# Reading a nanobody interface with a bacterial HPt domain, edit by edit

The target, an HPt domain-containing protein from bacteria, is represented by this sequence: MITIEKLNSFGADTTDGLERCFGNESLYLKLVTTIPEDSTFERLNQKIAEKNLDGAFEAAHALKGVLGNLSLTPLYEIAVEITELLRNRTQMDYSELLAKFFAKKDELGKLCAE

The starting binder is a nanobody (VHH) of 121 residues: QVQLVETGGGLVQPGGSLRLSCTASGFTVSDYFMNWVRQAPGKGLEWLSSIFNHRGFKTYADSVKGRFTISRDNAKNTLYLQMNSLQPDDTAVYFCARLNNGIGAENIHYWGQGTQVTVSS

In silico complex, binder last:
Amino acid sequence: MITIEKLNSFGADTTDGLERCFGNESLYLKLVTTIPEDSTFERLNQKIAEKNLDGAFEAAHALKGVLGNLSLTPLYEIAVEITELLRNRTQMDYSELLAKFFAKKDELGKLCAE
Amino acid sequence: QVQLVETGGGLVQPGGSLRLSCTASGFTVSDYFMNWVRQAPGKGLEWLSSIFNHRGFKTYADSVKGRFTISRDNAKNTLYLQMNSLQPDDTAVYFCARLNNGIGAENIHYWGQGTQVTVSS
Repeated sequence: MITIEKLNSFGADTTDGLERCFGNESLYLKLVTTIPEDSTFERLNQKIAEKNLDGAFEAAHALKGVLGNLSLTPLYEIAVEITELLRNRTQMDYSELLAKFFAKKDELGKLCAE
Repeated sequence: QVQLVETGGGLVQPGGSLRLSCTASGFTVSDYFMNWVRQAPGKGLEWLSSIFNHRGFKTYADSVKGRFTISRDNAKNTLYLQMNSLQPDDTAVYFCARLNNGIGAENIHYWGQGTQVTVSS
């Protein structure tokens, strides 16, 4: 079960996240639990593998938005980096960035499952 | 320019229904965290319901769960709140709110002017 304490240890800015959620902790925590299971992570991975950088940008941009809405700073910062590279349609090997992104997402997923 | 306009409020008897609308301009509602909140006379803001971005995940405060339904029509760029089984303590000004997608000091929400809902016999 996810808690404010666990999110703080993860590196989220929970003060900002709670304020965005009108001070409603139950709302904030419920929305956070939707992140580890968001199929958009896999869609980003698939679009990169297909060399479809337009589709990859759309997926990364969507993830950046939801991560920012919830003040999930460690994930958000990686999403910004990926999004800016894809905004420029940069031809590169994204595997290291994606591995870092998915590892952090999985870390959040483990916290939500506890 | 971001604007939100709530409509559909009014006077209704206990047990009645109303459907509120929030028409958005200057942004696409499906891209954002959209919310309904209300403020009863002399009280603070109470969060009621949210629809969370492109996936359309919906959530409700316990006080309205089962009676209120949030929805959106992306073609009309409009957010809705269907309110059933209304009671006098639902009397309030109802607002729709859009949260910003950025992190940090840009915690700026956009609000409509609100629509009055009055439930009385």

Numbering runs sequentially along each chain and follows no antibody scheme. Every structure and outcome here comes from computing and assessing a model of the interface, and none is measured.

## The site

The nanobody sits against several target helices and nearby loops. Target F22, on a loop, lies among binder N35, V37, W47, A97 and W111, so the framework takes part alongside the CDR loops. A hydrophobic patch formed by target L31, V66 and L70 meets the rings of binder F33 in CDR1 and F52 and F57 in CDR2. CDR2 also reaches the polar target residues D38, S39 and T40. CDR3 touches target E19 and R20 and extends to target G68, S71 and Y76.

Each candidate is made from the best design so far, called the parent, and is compared with it.

## Candidate 1: I108K

With I108K in CDR3, predicted binding is improved. The isoleucine has no steady contact with the target, whereas the lysine forms a salt bridge with target D16 and lies against target E19. A long, positively charged side chain suits these acidic neighbours, which probably explains the gain.

Elsewhere, binder F33 loses touch with target C21, and binder N101 gives up both its contact with target G65 and its hydrogen bond to target N69. An edit has to be judged across the whole interface. I108K is carried forward.

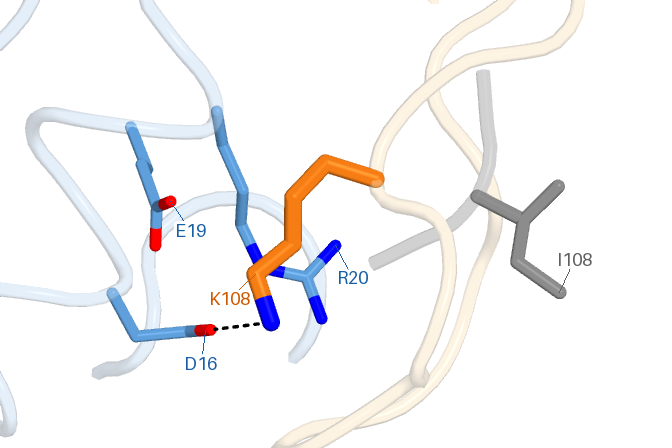
Binder edit I108K is shown near target D16, E19 and R20, with the old side chain in gray, the new one in orange and target residues in blue. The close-ups each come from a single predicted structure, whose polar contacts are dashed; the text goes by what most predictions agree on, which may be fewer bonds.

## Candidate 2: L99V

L99V, also in CDR3, brings a large predicted gain. Leucine rests against target R20 and N69, while valine keeps R20 and touches target F22 in place of N69. Binder F33 regains target C21, and binder H109 adds a hydrogen bond to the backbone of target E19.

Valine is shorter and branches closer to the backbone. That compact shape may let the nanobody settle more closely around the target stretch from E19 to F22. The parent now carries L99V+I108K.

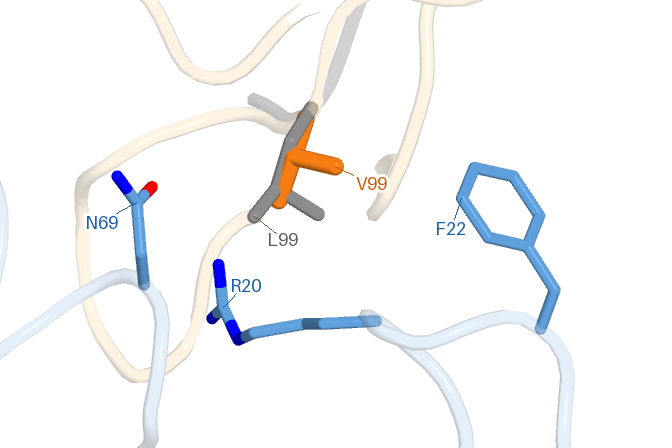
Binder edit L99V is shown with target R20, F22 and N69.

## Candidate 3: F52P+N100S

Combining F52P in CDR2 with N100S in CDR3 gives a far poorer predicted binder. The F52 ring covers target L31, V66 and L70, but proline makes no lasting contact. At binder position 100, the hydrogen bond to target R20 comes from the backbone and survives the change to serine.

Binder N101 recovers its hydrogen bond to target N69, while binder F33, H54 and F57 lose their respective links to target C21, L31 and T40, the last being the hydrogen bond from H54. Uncovering the hydrophobic patch is the likelier cause, and proline may also distort CDR2, though this pair cannot separate the edits. Neither is kept.

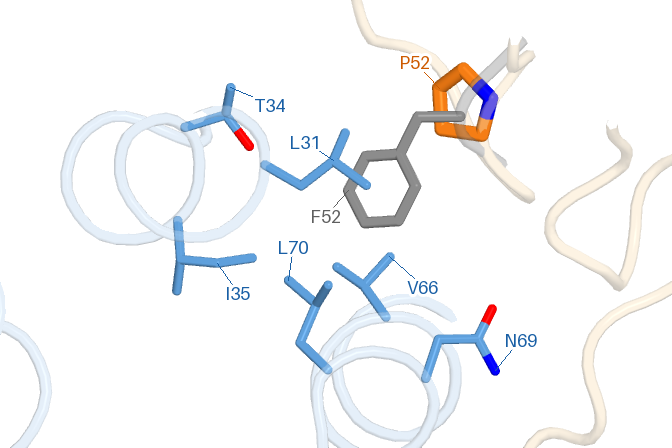
Binder edit F52P is shown among target residues including L31, V66 and L70.

## Candidate 4: R55K

R55K in CDR2 leaves predicted binding essentially unchanged. Arginine lies against target D38 and forms a salt bridge with it, whereas lysine hydrogen-bonds to target S39. Binder T59 picks up target L27, and binder H54 loses target A62.

This particular salt bridge appears replaceable, perhaps because another polar contact compensates. Both residues are positive, so the comparison does not show whether the charge matters. The parent keeps R55.

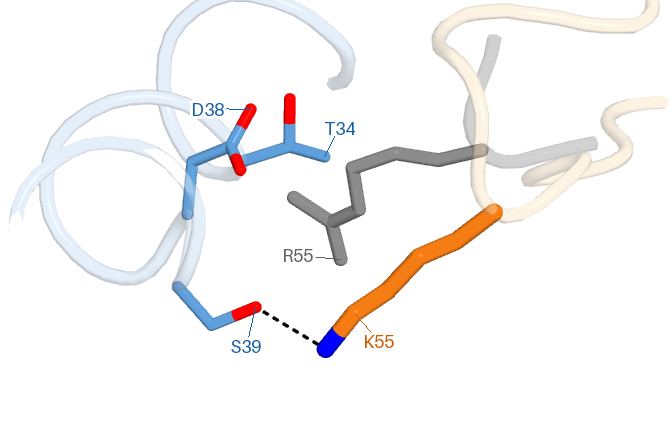
Binder edit R55K is shown beside target T34, D38 and S39.

## Candidate 5: F52Y

F52Y is computed to be strongly unfavorable. Tyrosine still touches target L31 and V66, exchanges target L70 for N69, and adds a hydrogen bond to the backbone of V66.

The contacts alone do not explain so large a loss. One possibility is that the hydroxyl is costly to strip of water and shifts the ring within the hydrophobic patch. A new hydrogen bond need not repay such costs. The parent keeps F52.

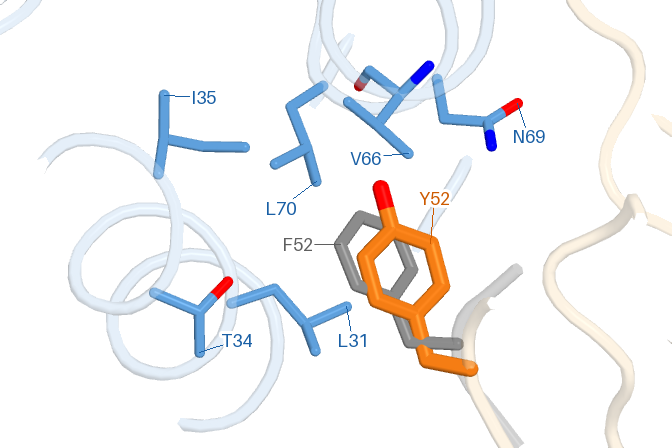
Binder edit F52Y is shown with target L31, V66, N69, L70 and their neighbours.

## Candidate 6: F52V

Predicted binding is reduced by F52V. Where phenylalanine spans target L31, V66 and L70, valine only grazes L31. Binder H54 loses its hydrogen bond to target T40, and binder R55 gains one to target T34.

Valine is hydrophobic like the patch, but it seems too short to fill the space the ring occupies. The edit is dropped.

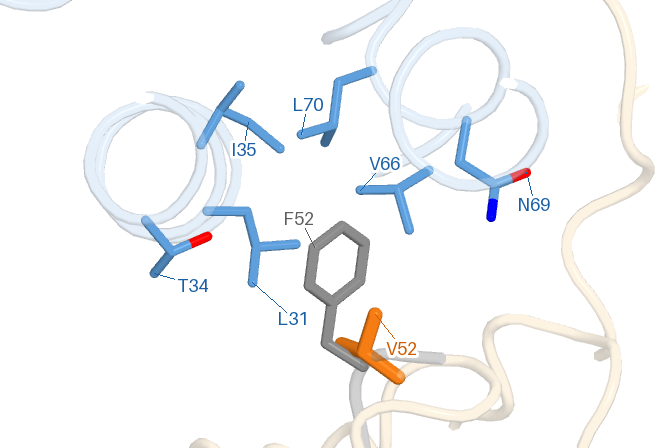
Binder edit F52V is shown with the target surface around L31, V66 and L70.

## Candidate 7: V99Q

V99Q in CDR3 is predicted to be harmful. Valine sits against target R20 and F22. Glutamine stays on R20, hydrogen-bonding to its side chain and backbone, but touches target N69 instead of F22. Binder H109 also loses its hydrogen bond to the backbone of target E19.

The pattern resembles that of leucine. Both longer side chains miss target F22 and go without that H109 bond, which suggests that a compact fit matters more here than added polar contacts. V99 stays.

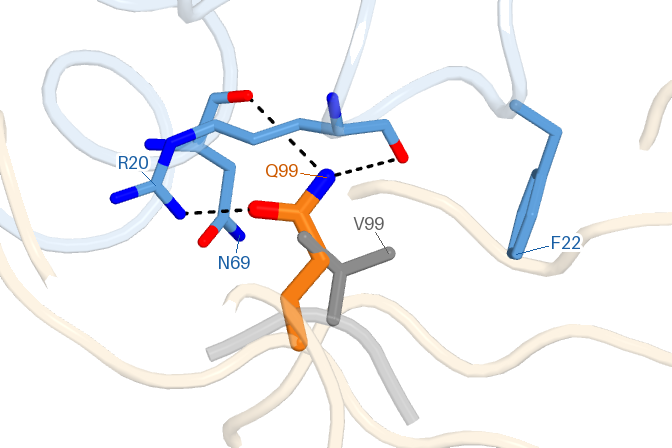
Binder edit V99Q is shown next to target R20, F22 and N69.

## Candidate 8: S50F

S50F in CDR2 produces a large predicted loss. Serine only brushes target L27, while phenylalanine presses against target L31. Around it, binder F52 loses target L70, binder H54 loses target A62, and binder F33 trades target C21 for V66. Binder T59 gains a hydrogen bond to target K30, and binder V99 reaches target N69.

Target L31 already has binder rings around it, so another may crowd them out of position. A small residue with little contact can be useful for the room it leaves. The parent retains S50.

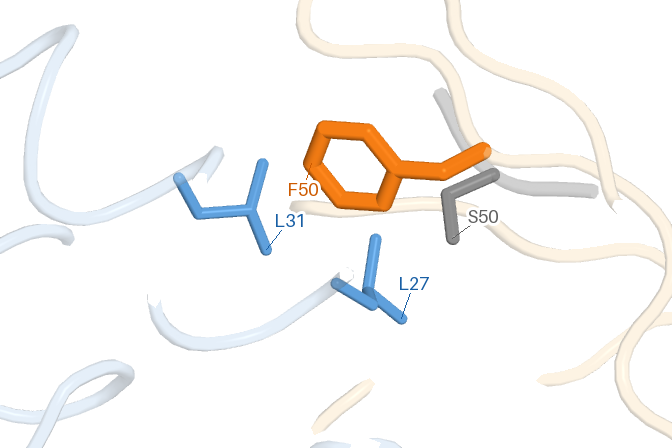
Binder edit S50F is shown with target L27 and L31.

## Candidate 9: F57Y

F57Y in CDR2 is predicted to be harmless, with no clear benefit. Tyrosine preserves the contacts with target L31 and T34 but lets go of target K30, and binder F52 gains target N69.

The same added hydroxyl carries a heavy predicted cost at binder position 52. Position 57 probably lies nearer the rim of the patch, where a polar group can face water. F57 remains in the parent.

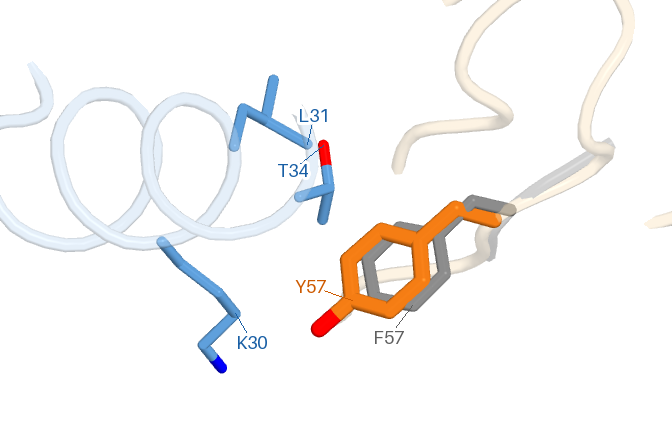
Binder edit F57Y is shown alongside target K30, L31 and T34.

## Candidate 10: T59P+G102D

T59P in CDR2 and G102D in CDR3 together make a better predicted binder. Threonine only skims target L27, K30 and L31, whereas proline settles against L27. Aspartate at binder position 102 keeps the backbone hydrogen bond that glycine makes to target R20. Binder F52 and V99 both gain target N69, binder N101 gains target G68, and binder I103 loses target T73.

Proline's nonpolar ring suits a leucine neighbour, and both edits restrict backbone motion, which could help hold the bound shape. Neither is tested alone, so the credit belongs to the pair. Both join L99V+I108K in the parent.

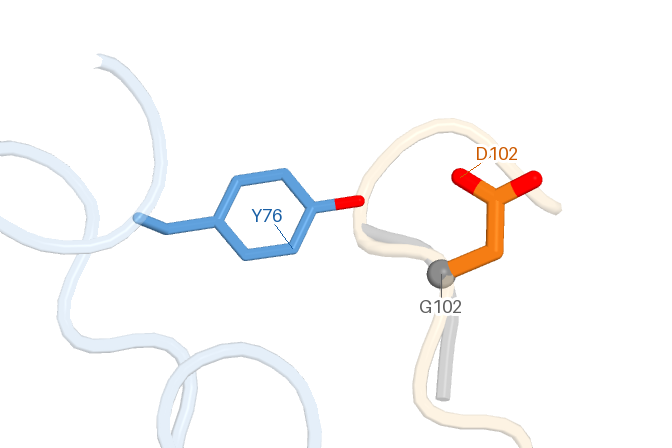
Binder edit G102D is shown with target Y76.

## Candidate 11: H54L

After H54L in CDR2, predicted binding is about the same. Histidine hydrogen-bonds to target T40 and touches target A62. Leucine cannot make that bond but rests against both residues, and binder F52 adds target I35.

Nonpolar contact may substitute for the hydrogen bond, or the position may simply contribute little. The parent keeps H54.

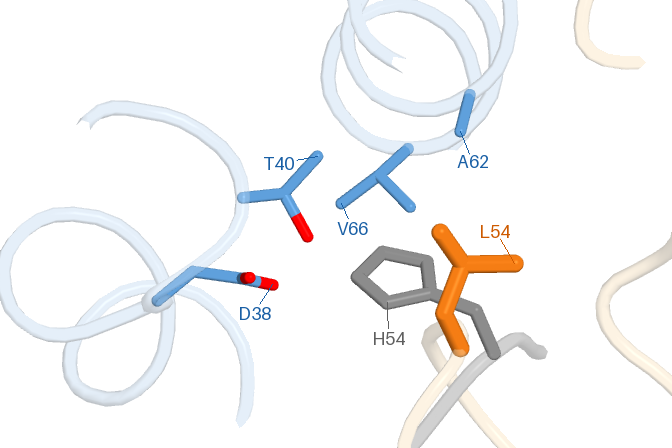
Binder edit H54L is shown among target D38, T40, A62 and V66.

## Candidate 12: H54N

H54N is computed to be neutral. Asparagine gives up the histidine's links to target T40 and A62 and finds no steady partner of its own.

Since histidine, leucine and asparagine fare alike, the simplest reading is that these contacts add little. Seeing a hydrogen bond in a model does not establish its importance. The edit is not adopted.

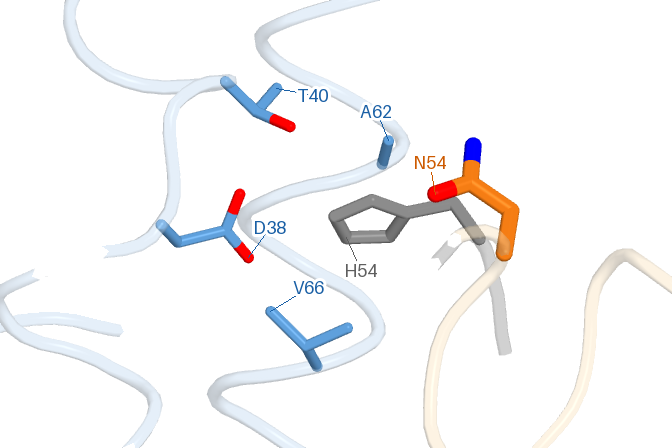
Binder edit H54N is shown near target D38, T40, A62 and V66.

## Candidate 13: I103F

I103F in CDR3 yields neither a clear predicted gain nor a loss. Isoleucine lies across target G68, S71 and Y76, and its backbone hydrogen-bonds to Y76. Phenylalanine covers target S71, T73 and Y76 without that bond, and binder K108 fits less closely against target D16.

This surface seems open enough to accept a larger side chain without rewarding it. I103 stays.

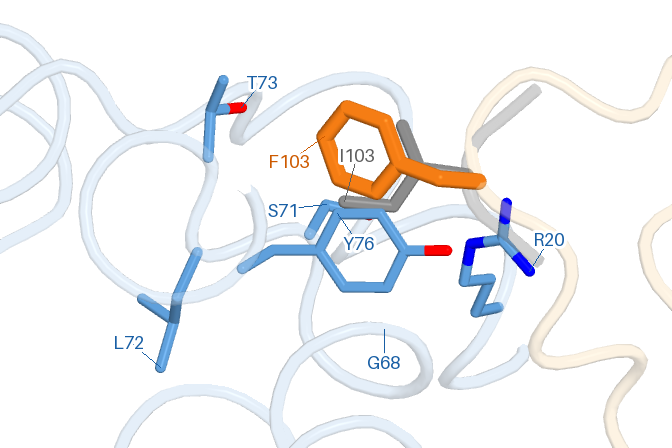
Binder edit I103F is shown with target residues including G68, S71, T73 and Y76.

## Candidate 14: F33M+F52W

F33M in CDR1 with F52W in CDR2 reduces predicted binding. Binder F33 touches target C21, L31 and N69, and methionine retains only L31. Tryptophan keeps the hold of F52 on target L31, V66 and L70 but loses N69. Binder V99 leaves target F22 and binder K108 sits less snugly on target D16, while binder N101 gains a hydrogen bond to the backbone of target G65.

The flexible methionine may cover the surface less well, the bulky tryptophan may displace its neighbours, or both. The edits cannot be judged separately, and neither is kept.

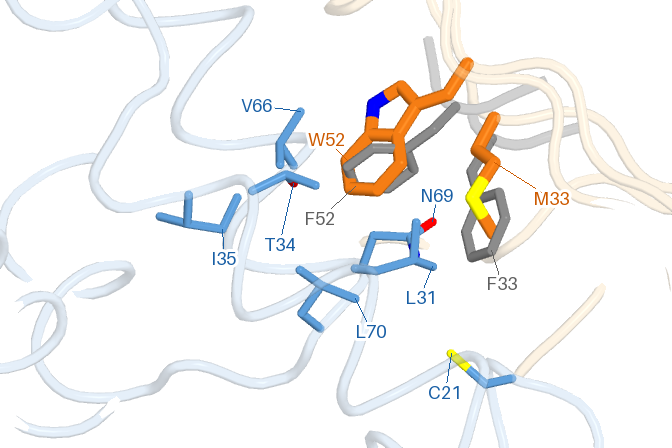
Binder edits F33M+F52W are shown with target residues including C21, L31, V66, N69 and L70.

## Candidate 15: I103T

Predicted binding is effectively unchanged with I103T. Threonine maintains isoleucine's contacts with target G68 and Y76, but loses target S71 and the backbone hydrogen bond to Y76. Binder K108 again loosens against target D16.

A small polar residue thus does about as well as isoleucine or phenylalanine, suggesting that this spot asks little of a side chain. The parent keeps I103.

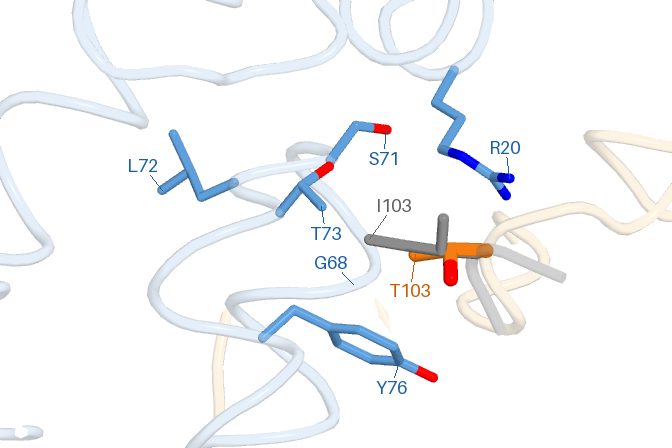
Binder edit I103T is shown with the target surface around G68, S71 and Y76.

## Candidate 16: N53P+F57D

The CDR2 pair N53P+F57D is predicted to be harmless, though not helpful. Binder N53 rests on target V66, while proline makes only glancing contact with target V66 and N69. Binder F57 spans target K30, L31 and T34, while aspartate scarcely reaches T34.

The contacts do not explain why so much lost packing is tolerated. The edits could offset each other, so it is uncertain whether either is neutral alone. The parent is retained.

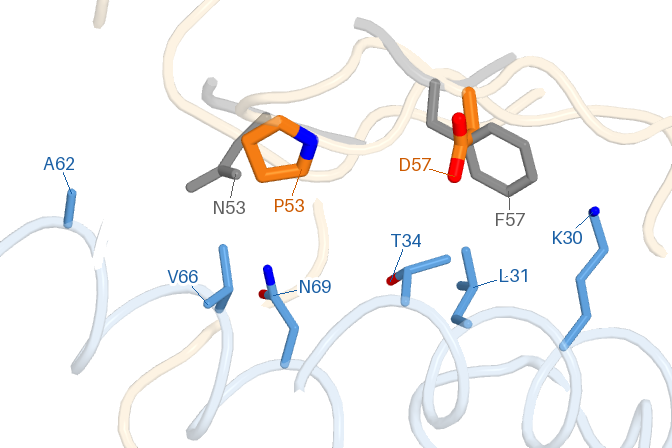
Binder edits N53P+F57D are shown with target residues including K30, L31, T34, V66 and N69.

## The final design: T59P+L99V+G102D+I108K

Candidate 10 is the best design overall. It is a far better predicted binder than the start, and its interface is modelled with confidence.

Its sequence is: QVQLVETGGGLVQPGGSLRLSCTASGFTVSDYFMNWVRQAPGKGLEWLSSIFNHRGFKPYADSVKGRFTISRDNAKNTLYLQMNSLQPDDTAVYFCARVNNDIGAENKHYWGQGTQVTVSS

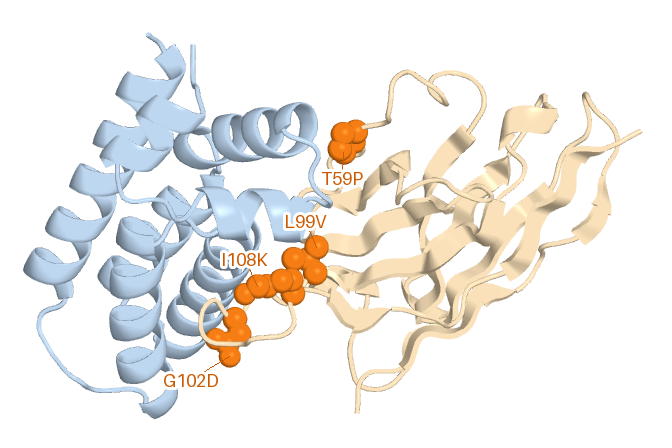
The whole final complex is shown with the target in pale blue, the binder in pale orange and the side chains that differ from the start as orange spheres.

## What this target wants from a binder

At the hydrophobic patch of target L31, V66 and L70, the predictions favor phenylalanine at binder position 52, apparently for its reach and its lack of a polar tip. Avoid tyrosine and valine there. Proline and tryptophan also appear in poorer predicted binders, though only alongside other edits. Keeping binder F33 is the cautious choice, and at binder position 50 the small serine is strongly preferred to phenylalanine.

Along target D16 to F22, the predictions favor compact valine at binder position 99 over the longer leucine or glutamine. It joins binder N35, V37, W47, A97 and W111 around target F22, although their individual roles are untested. Lysine is favored at binder position 108, facing acidic target D16 and E19. Binder P59 and D102 are favored as a pair, with the backbone at positions 100 and 102 still bonded to target R20.

Binder positions 54 and 103 accept varied side chains, and positions 55 and 57 accept conservative edits, all without predicted gain. Overall, the predictions favor well-fitted nonpolar side chains at the hydrophobic patch and around target F22, with a positive charge beside the acidic helix, and they disfavor giving up that fit for extra hydrogen bonds.